# Side-chain swaps in a nanobody against a Psychromonas protein

The target is a dinitrogenase iron-molybdenum cofactor biosynthesis domain-containing protein from an unclassified Psychromonas.

Target sequence: MSYVIALTGGKLAPRFSKAEIFEFYNTQKRKIAVYKNPALDVSGCAGKRLLVNLLIERQCKTVIVRKIGENTLAKLLQASIQVQQGNTRHNIDQLLDDAILETNLLTDASQGVPKKCNGHTEHKGCKGHAG

Starting nanobody, numbered sequentially along the chain: QVQLVESGGGVVQAGGSLRLSCAASGSFSSIDIIAWYRQAPGNVRRLVAAITSRRGKTNYEDSVRGRFTISRDNAENTVSLQMNSLKPEDTAIYYCNVLGLLEPPDGGRFSWGQGTQVTVSS

Modelled complex:
Amino acid sequence: MSYVIALTGGKLAPRFSKAEIFEFYNTQKRKIAVYKNPALDVSGCAGKRLLVNLLIERQCKTVIVRKIGENTLAKLLQASIQVQQGNTRHNIDQLLDDAILETNLLTDASQGVPKKCNGHTEHKGCKGHAG
Amino acid sequence: QVQLVESGGGVVQAGGSLRLSCAASGSFSSIDIIAWYRQAPGNVRRLVAAITSRRGKTNYEDSVRGRFTISRDNAENTVSLQMNSLKPEDTAIYYCNVLGLLEPPDGGRFSWGQGTQVTVSS
């Protein structure tokens, strides 16, 4: 079981799907893996799906975020991944302590940020399913 | 350190097929997502297809969906990319690697292989 922090510039990323990297920590707060955010390299919903699949494959317990989209939050909760909302001014140690103590869990998809239509013609939903 | 070696490239006419293979040193169980990338001359390396190690979930770039199939064989410790209905636009050096992994659990670093050239003539 691991805790995952979405990071940009060494700080909690303002937006989950736009983070530069994801750092994985064990319950002793030791870093055990670092991943580049696949959503930055793969456009649209396919990239976000890869990111969610990464967290599921790593058997992540809790993801620490600042802001997260409603659809992505729903997918994480449906996969039984806890989502802890953190503070961008906190360092990694503080973010991990708060997540271990479960001080600010997001428990419903409506607590996420509503999706904006950025460059897509109609609906902002995920495309690129169908394997 | 994860070591992946690509093979199976070649020259094929448009409409043809090729099957690429990615052989891993060590077990796939320590690797979360394995991906195929491609790089055309003068362009950046881009993701083509990915497969998750535990659940076998797949993801494809839009331009290859329905034409390419990524699959894994745990007994042979390989990941394959079946490429059908090839187009000249698919011409590139193809690479396989662990998706996004910068710092693995064992403290190693990963590197890109030499890749395998795929050339599709019209």
């Amino acid at each position: 079981m691991s805790y995952v922090i979405a990071l940009t510039g060494g700080k909690l990323a303002p937006r989950f799907s736009k983070a530069e990297i994801f750092e994985f920590y064990n319950t002793q707060k030791r870093k055990i893996a670092v991943y580049k955010n696949p959503a930055l390299d793969v456009s649209g919903c396919a990239g976000k799906r890869l990111l969610v699949n990464l967290l599921i494959e790593r058997q992540c317990k809790t993801v620490i975020v600042r802001k997260i989209g409603e659809n992505t939050l729903a997918k994480l909760l449906q996969a039984s991944i806890q989502v802890q909302q953190g503070n961008t001014r906190h360092n990694i140690d503080q973010l991990l302590d708060d997540a271990i103590l479960e001080t600010n869990l997001l428990t419903d998809a409506s607590q996420g940020v509503p999706k904006k239509c950025n460059g897509h013609t109609e609906h902002k939903g995920c495309k690129g399913h169908a394997g | 350190q994860v070591q992946l070696v690509e093979s199976g490239g070649g020259v094929v006419q448009a409409g043809g097929s090729l099957r690429l293979s990615c052989a891993a040193s060590g077990s796939f169980s320590s690797i979360d997502i394995i991906a195929w990338y491609r790089q055309a001359p003068g362009n950046v390396r881009r993701l083509v297809a990915a497969i998750t190690s535990r659940r076998g979930k797949t993801n494809y770039e839009d331009s290859v969906r329905g034409r390419f199939t990524i699959s894994r064989d745990n007994a042979e410790n390989t990941v394959s990319l079946q490429m059908n209905s090839l187009k000249p636009e698919d011409t590139a050096i193809y690479y396989c690697n662990v998706l996004g992994l910068l710092e693995p659990p064992d403290g190693g670093r990963f590197s890109w292989g030499q890749g395998t050239q795929v050339t599709v003539s019209s």

All structures and binding outcomes here are computed predictions rather than measurements.

Step 1. If the starting binder, the first reference, receives T52→R and N59→V, it is predicted to bind far less strongly. In CDR2, T52 lies against the target's helical residues N53 and E57 and hydrogen-bonds to E57, while the binder's N59 touches target A46 and L50 and hydrogen-bonds to the A46 backbone. The variant cannot be placed reliably. Arginine may be too bulky, and valine has no side-chain hydrogen bond to offer, but their effects cannot be separated.

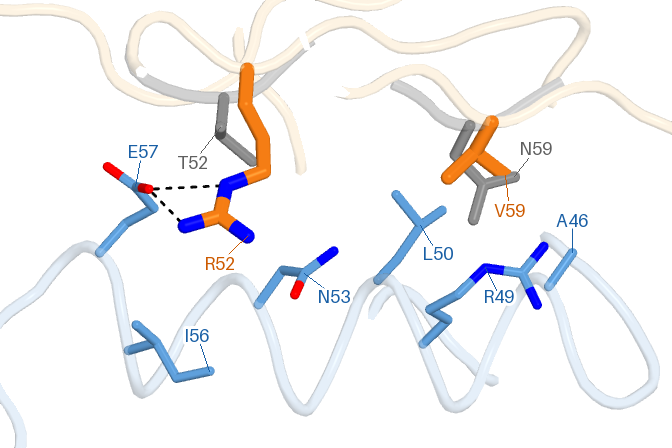
T52→R and N59→V near target A46, R49, L50, N53 and E57, with old side chains gray, new ones orange and target residues blue. Only one of the repeated predictions is pictured each time, with dashes for its possible hydrogen bonds; only those that persist from model to model count as bonds in the text.

Step 2. Once L102→I is introduced in CDR3, the predicted interaction is essentially unaltered, and the reference stays. Both residues pair backbone to backbone with target V34 and rest against the strand from V34 to K36. Either hydrophobic isomer seems to serve.

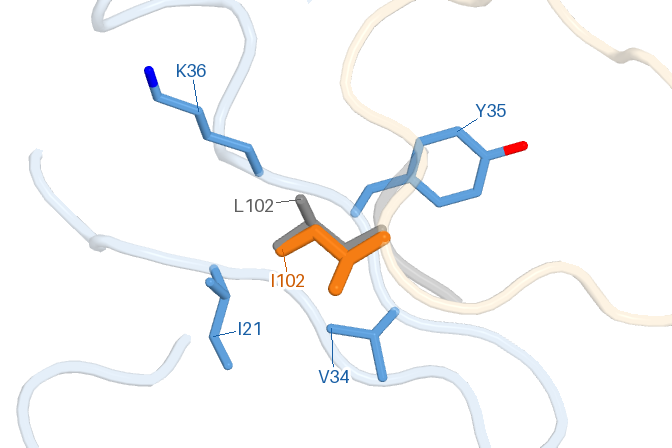
L102→I beside target I21, V34, Y35 and K36.

Step 3. By the model's reckoning, the variant with D32→V, K57→L and G108→P binds about as well as the reference, and it is not kept. In CDR1, valine trades a salt bridge to target R58 and a hydrogen bond to Y35 for packing against both and E57. In CDR2, lysine only grazes target N53, whereas leucine lies against N53 and I56. Position 108 in CDR3 makes no lasting contact. Gains and losses may cancel.

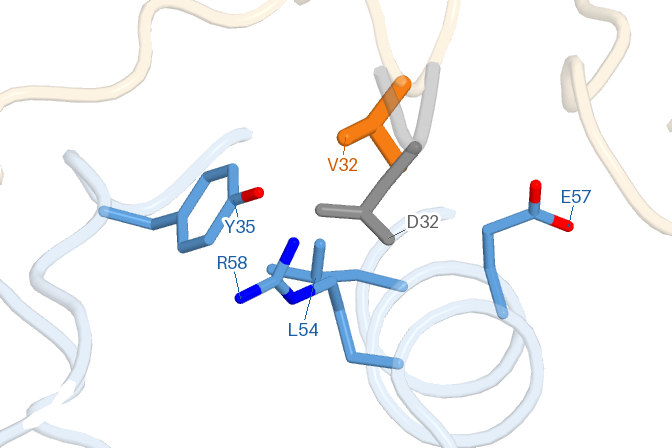
D32→V with target Y35, L54, E57 and R58.

Step 4. If the binder takes T58→P in CDR2, it is expected to bind less strongly, so the swap is dropped. T58 has no stable contact with the target, yet the variant has no dependable binding geometry. Proline removes a backbone NH and restricts the chain, which may disturb neighboring contact residues.

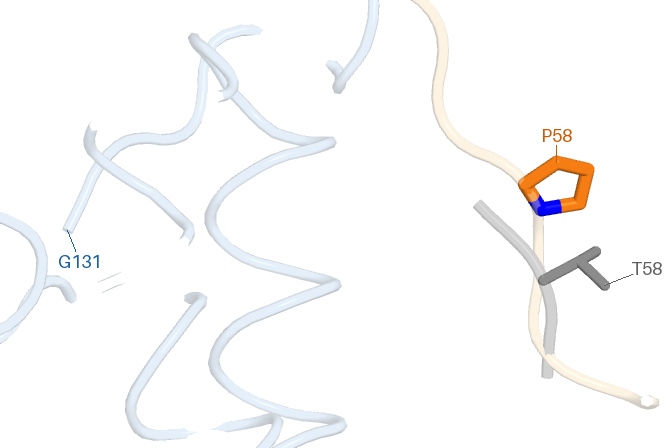
T58→P with target G131.

Step 5. Once R55→Y and L102→I are introduced, the modelled interaction weakens, and the pair is discarded. In CDR2, R55 forms a salt bridge with target E57, hydrogen-bonds to N53 and touches I56. The variant's position on the target is uncertain. Since L102→I alone is neutral, tyrosine is the likelier cause, though no contacts are available to show why.

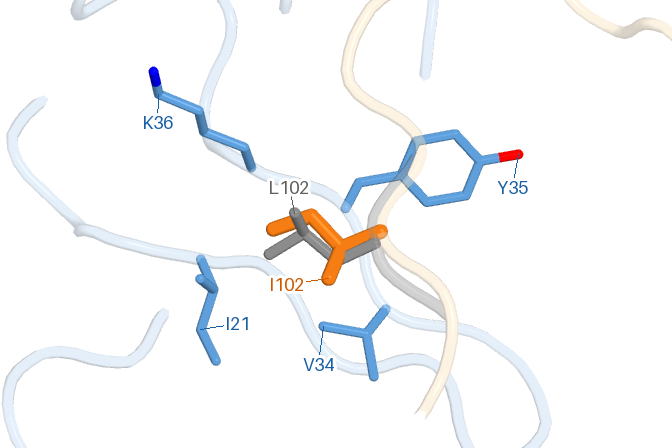
L102→I alongside target I21, V34, Y35 and K36.

Step 6. By the model's reckoning, the variant with D32→V, R55→L and L101→P is a far stronger binder, and it becomes the reference. V32 sits against target Y35, L54, E57 and R58. L55 gives up arginine's side-chain bonds and hydrogen-bonds to target E57 through its backbone. In CDR3, P101 keeps leucine's contact with target Y35 and may stiffen the loop, although the binder's G100 loses its backbone bond to K36. No single swap can be credited, but the two lost salt bridges appear dispensable.

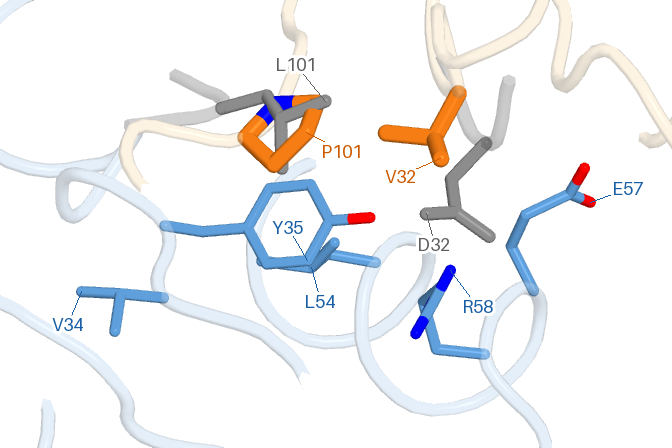
D32→V and L101→P with target V34, Y35, L54, E57 and R58.

Step 7. If K57→L is now made alone, the binder is predicted to bind far more strongly, and this variant becomes the reference. Lysine touches only target N53, while leucine also reaches I56, and the binder's Y60 backbone gains a hydrogen bond to target R49. Covering a hydrophobic helix residue with an uncharged side chain plausibly helps. The same swap brings no net gain in step 3, so its value seems to depend on the surrounding residues.

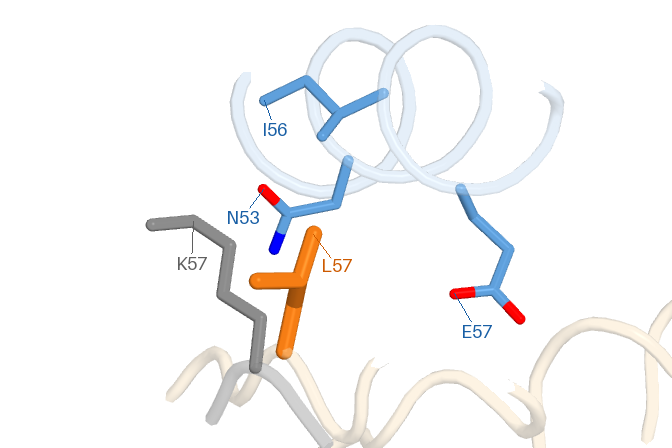
K57→L beside target N53, I56 and E57.

Step 8. Once G108→P is introduced, the computed interaction holds about steady, and the reference is unchanged. Neither residue stays in contact with the target, and this part of CDR3 appears to tolerate a more rigid backbone.

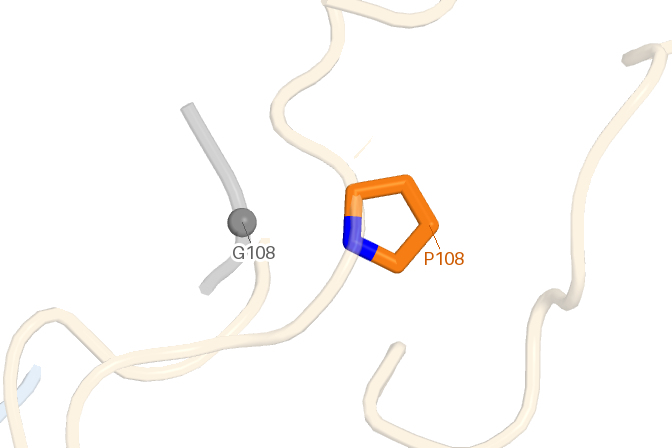
G108→P, with the old binder laid onto the new pose and no target residue near enough to draw.

Step 9. By the model's reckoning, the variant with A50→T, R54→K and E103→S is a weaker binder, and it is set aside. In CDR2, T50 meets target L50 more fully than alanine does, but K54 loses arginine's hydrogen bond to the target's E57 backbone and its packing on E57 and Q59. In CDR3, S103 cannot keep the salt bridge to target K31. Either loss could outweigh the added contact.

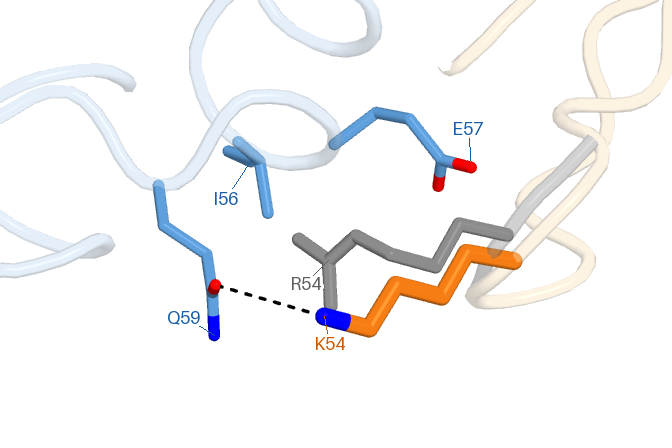
R54→K with target I56, E57 and Q59.

Step 10. If the binder takes S53→E, T58→L and L99→D, it is expected to bind less strongly, and none of the three is retained. In CDR2, E53 brings a negative charge close to target E57, while L58 adds a backbone hydrogen bond to target N53. In CDR3, L99 lies against target Y35, P38 and L54, whereas aspartate only brushes P38. Charge repulsion and lost hydrophobic contact are both plausible causes.

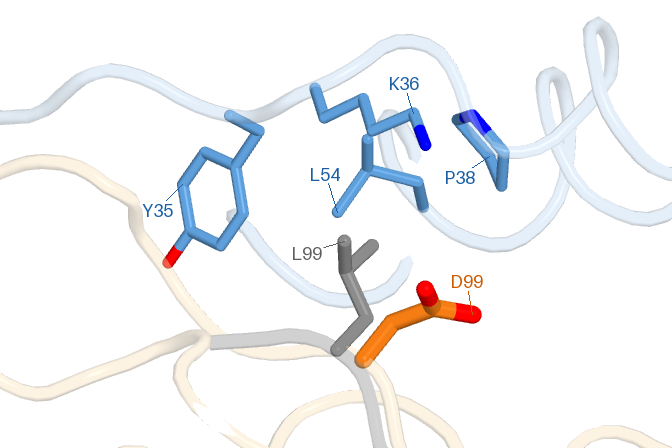
L99→D with target Y35, K36, P38 and L54.

Step 11. Once G100→W is introduced in CDR3, the predicted interaction weakens, so glycine stays. Glycine scarcely meets target Y35, and the large indole ring only skims V34 and Y35. The contacts do not explain the decline, though the loop may need glycine's backbone freedom.

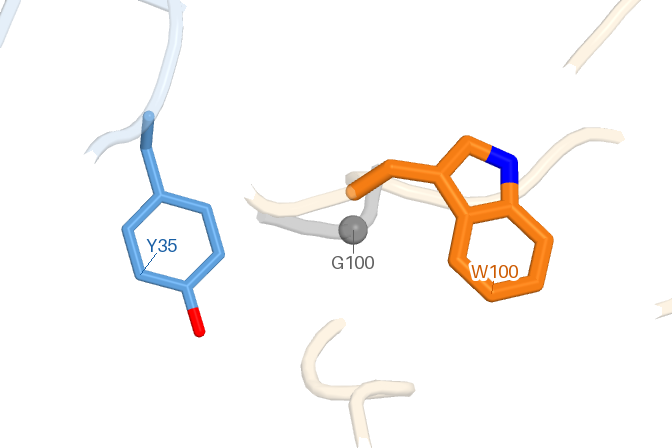
G100→W near target Y35.

Step 12. By the model's reckoning, the P101→I variant is a weaker binder, and proline is kept. Both residues rest on target Y35, and the binder's S53 even gains a hydrogen bond to E57. With no contact lost, proline's advantage may lie in the loop shape it imposes.

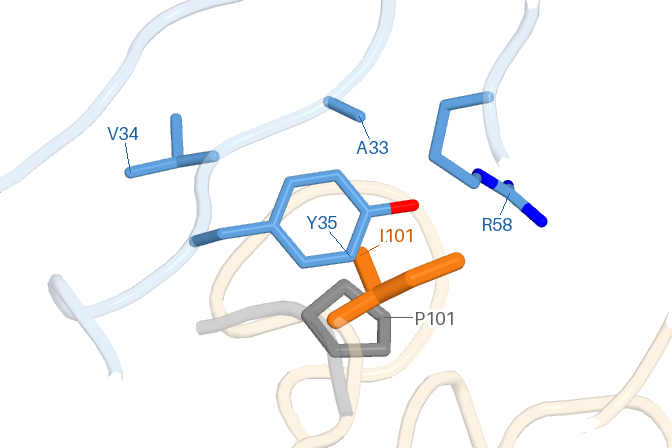
P101→I with target A33, V34, Y35 and R58.

Step 13. If R54→K and L55→N are made together, the binder is predicted to bind less strongly, and the reference stands. Lysine again loses arginine's contacts with target E57 and Q59, keeping only the bond from its own backbone to E57. Asparagine adds a hydrogen bond to E57 but gives up leucine's present contact with target I56. The new polar bond apparently fails to repay these losses.

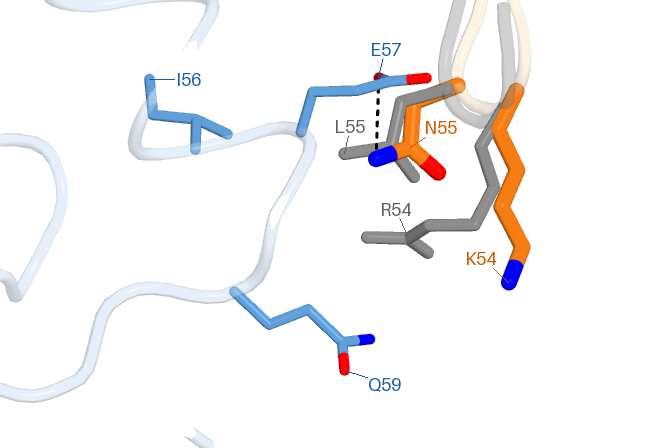
R54→K and L55→N beside target I56, E57 and Q59.

Step 14. Once P101→L and L102→V are introduced, the modelled interaction weakens, and both are dropped. L101 makes only glancing contact with target Y35 and K36, and V102 still lies along the strand but lacks the backbone bond to V34. The binder's G100 regains its bond to target K36, while L99 moves from Y35 and L54 to L50. CDR3 seems to settle less favorably, consistent with step 12.

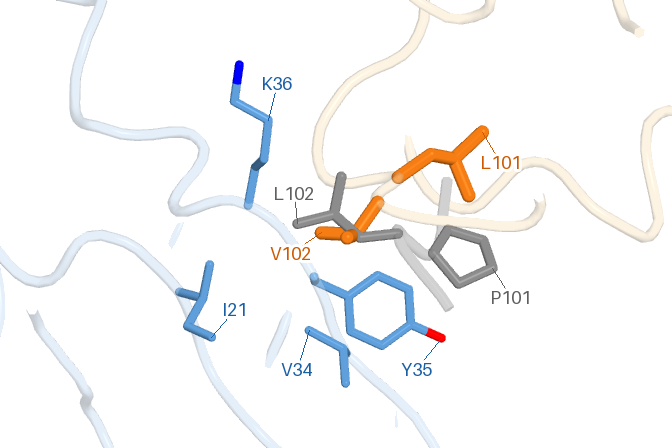
P101→L and L102→V with target I21, V34, Y35 and K36.

Step 15. By the model's reckoning, the variant with L55→H, G56→A and G100→N is a far weaker binder, and it goes no further. Histidine, like asparagine, exchanges contact with target I56 for a hydrogen bond to E57. A56 in CDR2 has no lasting contact, N100 hardly reaches target Y35, and the binder's R54 loses its bond to the E57 backbone. Replacing two glycines may also strain the loops.

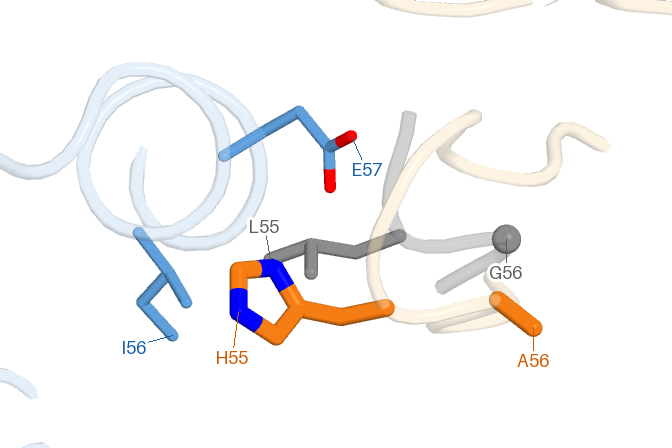
L55→H and G56→A near target I56 and E57.

Step 16. If the binder takes S53→T, L55→F and F110→S, it is expected to bind about as strongly, and the reference remains. T53 adds a hydrogen bond to target E57, and F55 covers I56, E57 and Q59. The binder's R54 shifts its hydrogen bond from the E57 backbone to Q59, while position 110 in CDR3 stays clear of the target. In this company, position 55 apparently accepts an aromatic ring that preserves the I56 contact.

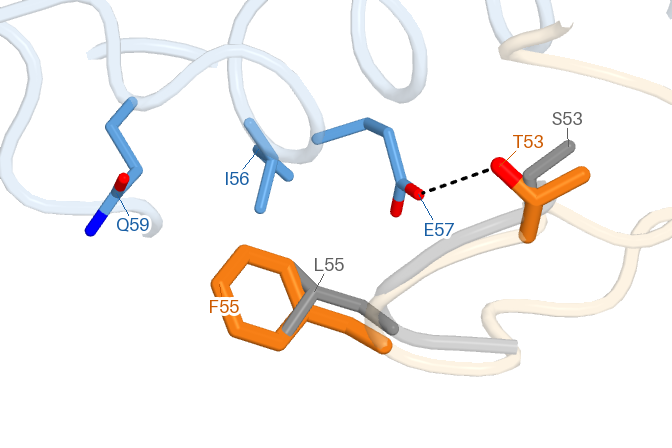
S53→T and L55→F with target I56, E57 and Q59.

Step 17. Once L102→I and G108→P are introduced together, the computed interaction is much the same, and neither is adopted. Isoleucine preserves the backbone pairing with target V34 and the packing along V34 to K36, while proline makes no stable contact. This agrees with their separate behavior.

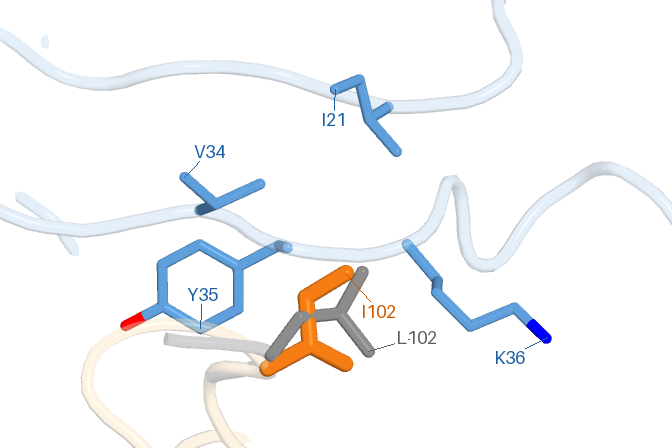
L102→I against target I21, V34, Y35 and K36.

Step 18. By the model's reckoning, the variant with G108→P and R109→G is a stronger binder, and it becomes the reference. Neither CDR3 position holds a target contact before or after, but the binder's neighboring F110 now settles against target K36 and P38. Since G108→P alone is neutral, R109→G probably makes the difference, perhaps together with proline, by letting the loop bring F110 to the surface.

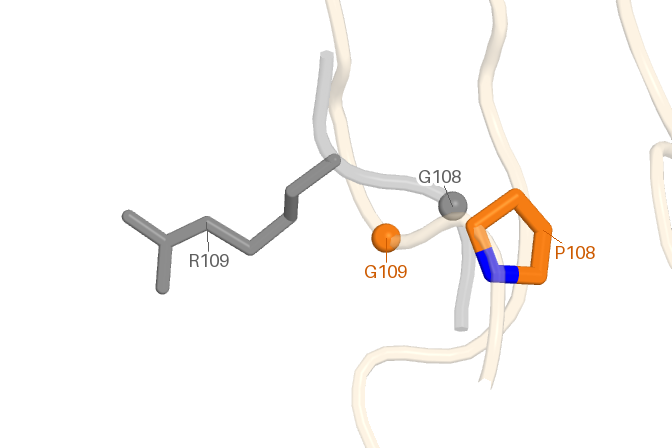
G108→P and R109→G, with no target residue close enough to be shown.

The best design overall carries D32→V, R55→L, K57→L, L101→P, G108→P and R109→G. It is predicted to bind far more strongly than the start, with a confidently modelled interface.

Final sequence: QVQLVESGGGVVQAGGSLRLSCAASGSFSSIVIIAWYRQAPGNVRRLVAAITSRLGLTNYEDSVRGRFTISRDNAENTVSLQMNSLKPEDTAIYYCNVLGPLEPPDGPGFSWGQGTQVTVSS

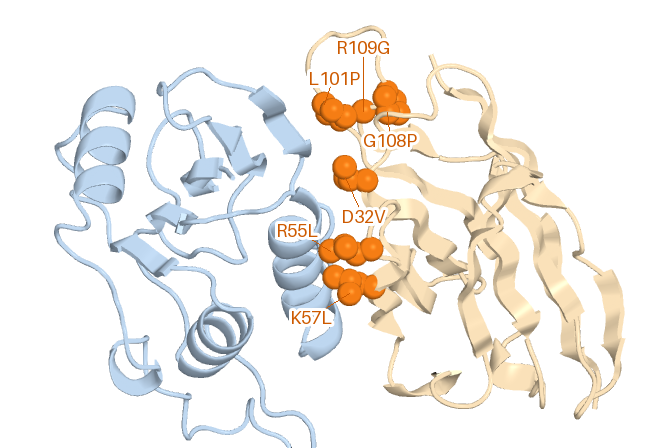
The whole final complex, with the target pale blue, the binder pale orange and side chains that differ from the start as orange spheres.

The predictions favor a binder that covers both the target's helix from A46 to R58 and its strand from V34 to K36. On the helix, they favor leucine at binder position 57 and leucine, or possibly phenylalanine, at 55, both against target I56. Polar contacts surround this patch: the binder's T52 and R54 bond to target E57, and its N59 and Y60 backbone bond to R49. The binder's V32 and I33 add hydrophobic cover over target Y35, R58, L50 and L54.

Along the strand, the predictions favor a hydrophobic L99, glycine at 100, proline at 101 against target Y35, and leucine or isoleucine at 102, paired with the V34 backbone. The binder's E103 supplies a salt bridge to target K31, and P108 with G109 appears to let F110 reach K36 and P38.

The clearest swaps to avoid are proline at binder position 58, tryptophan at 100 and isoleucine at 101, along with a return to lysine at 57. The predictions also disfavor, though only in combinations, arginine at 52, valine at 59, acidic residues at 53 or 99, lysine at 54, and tyrosine, asparagine or histidine at 55.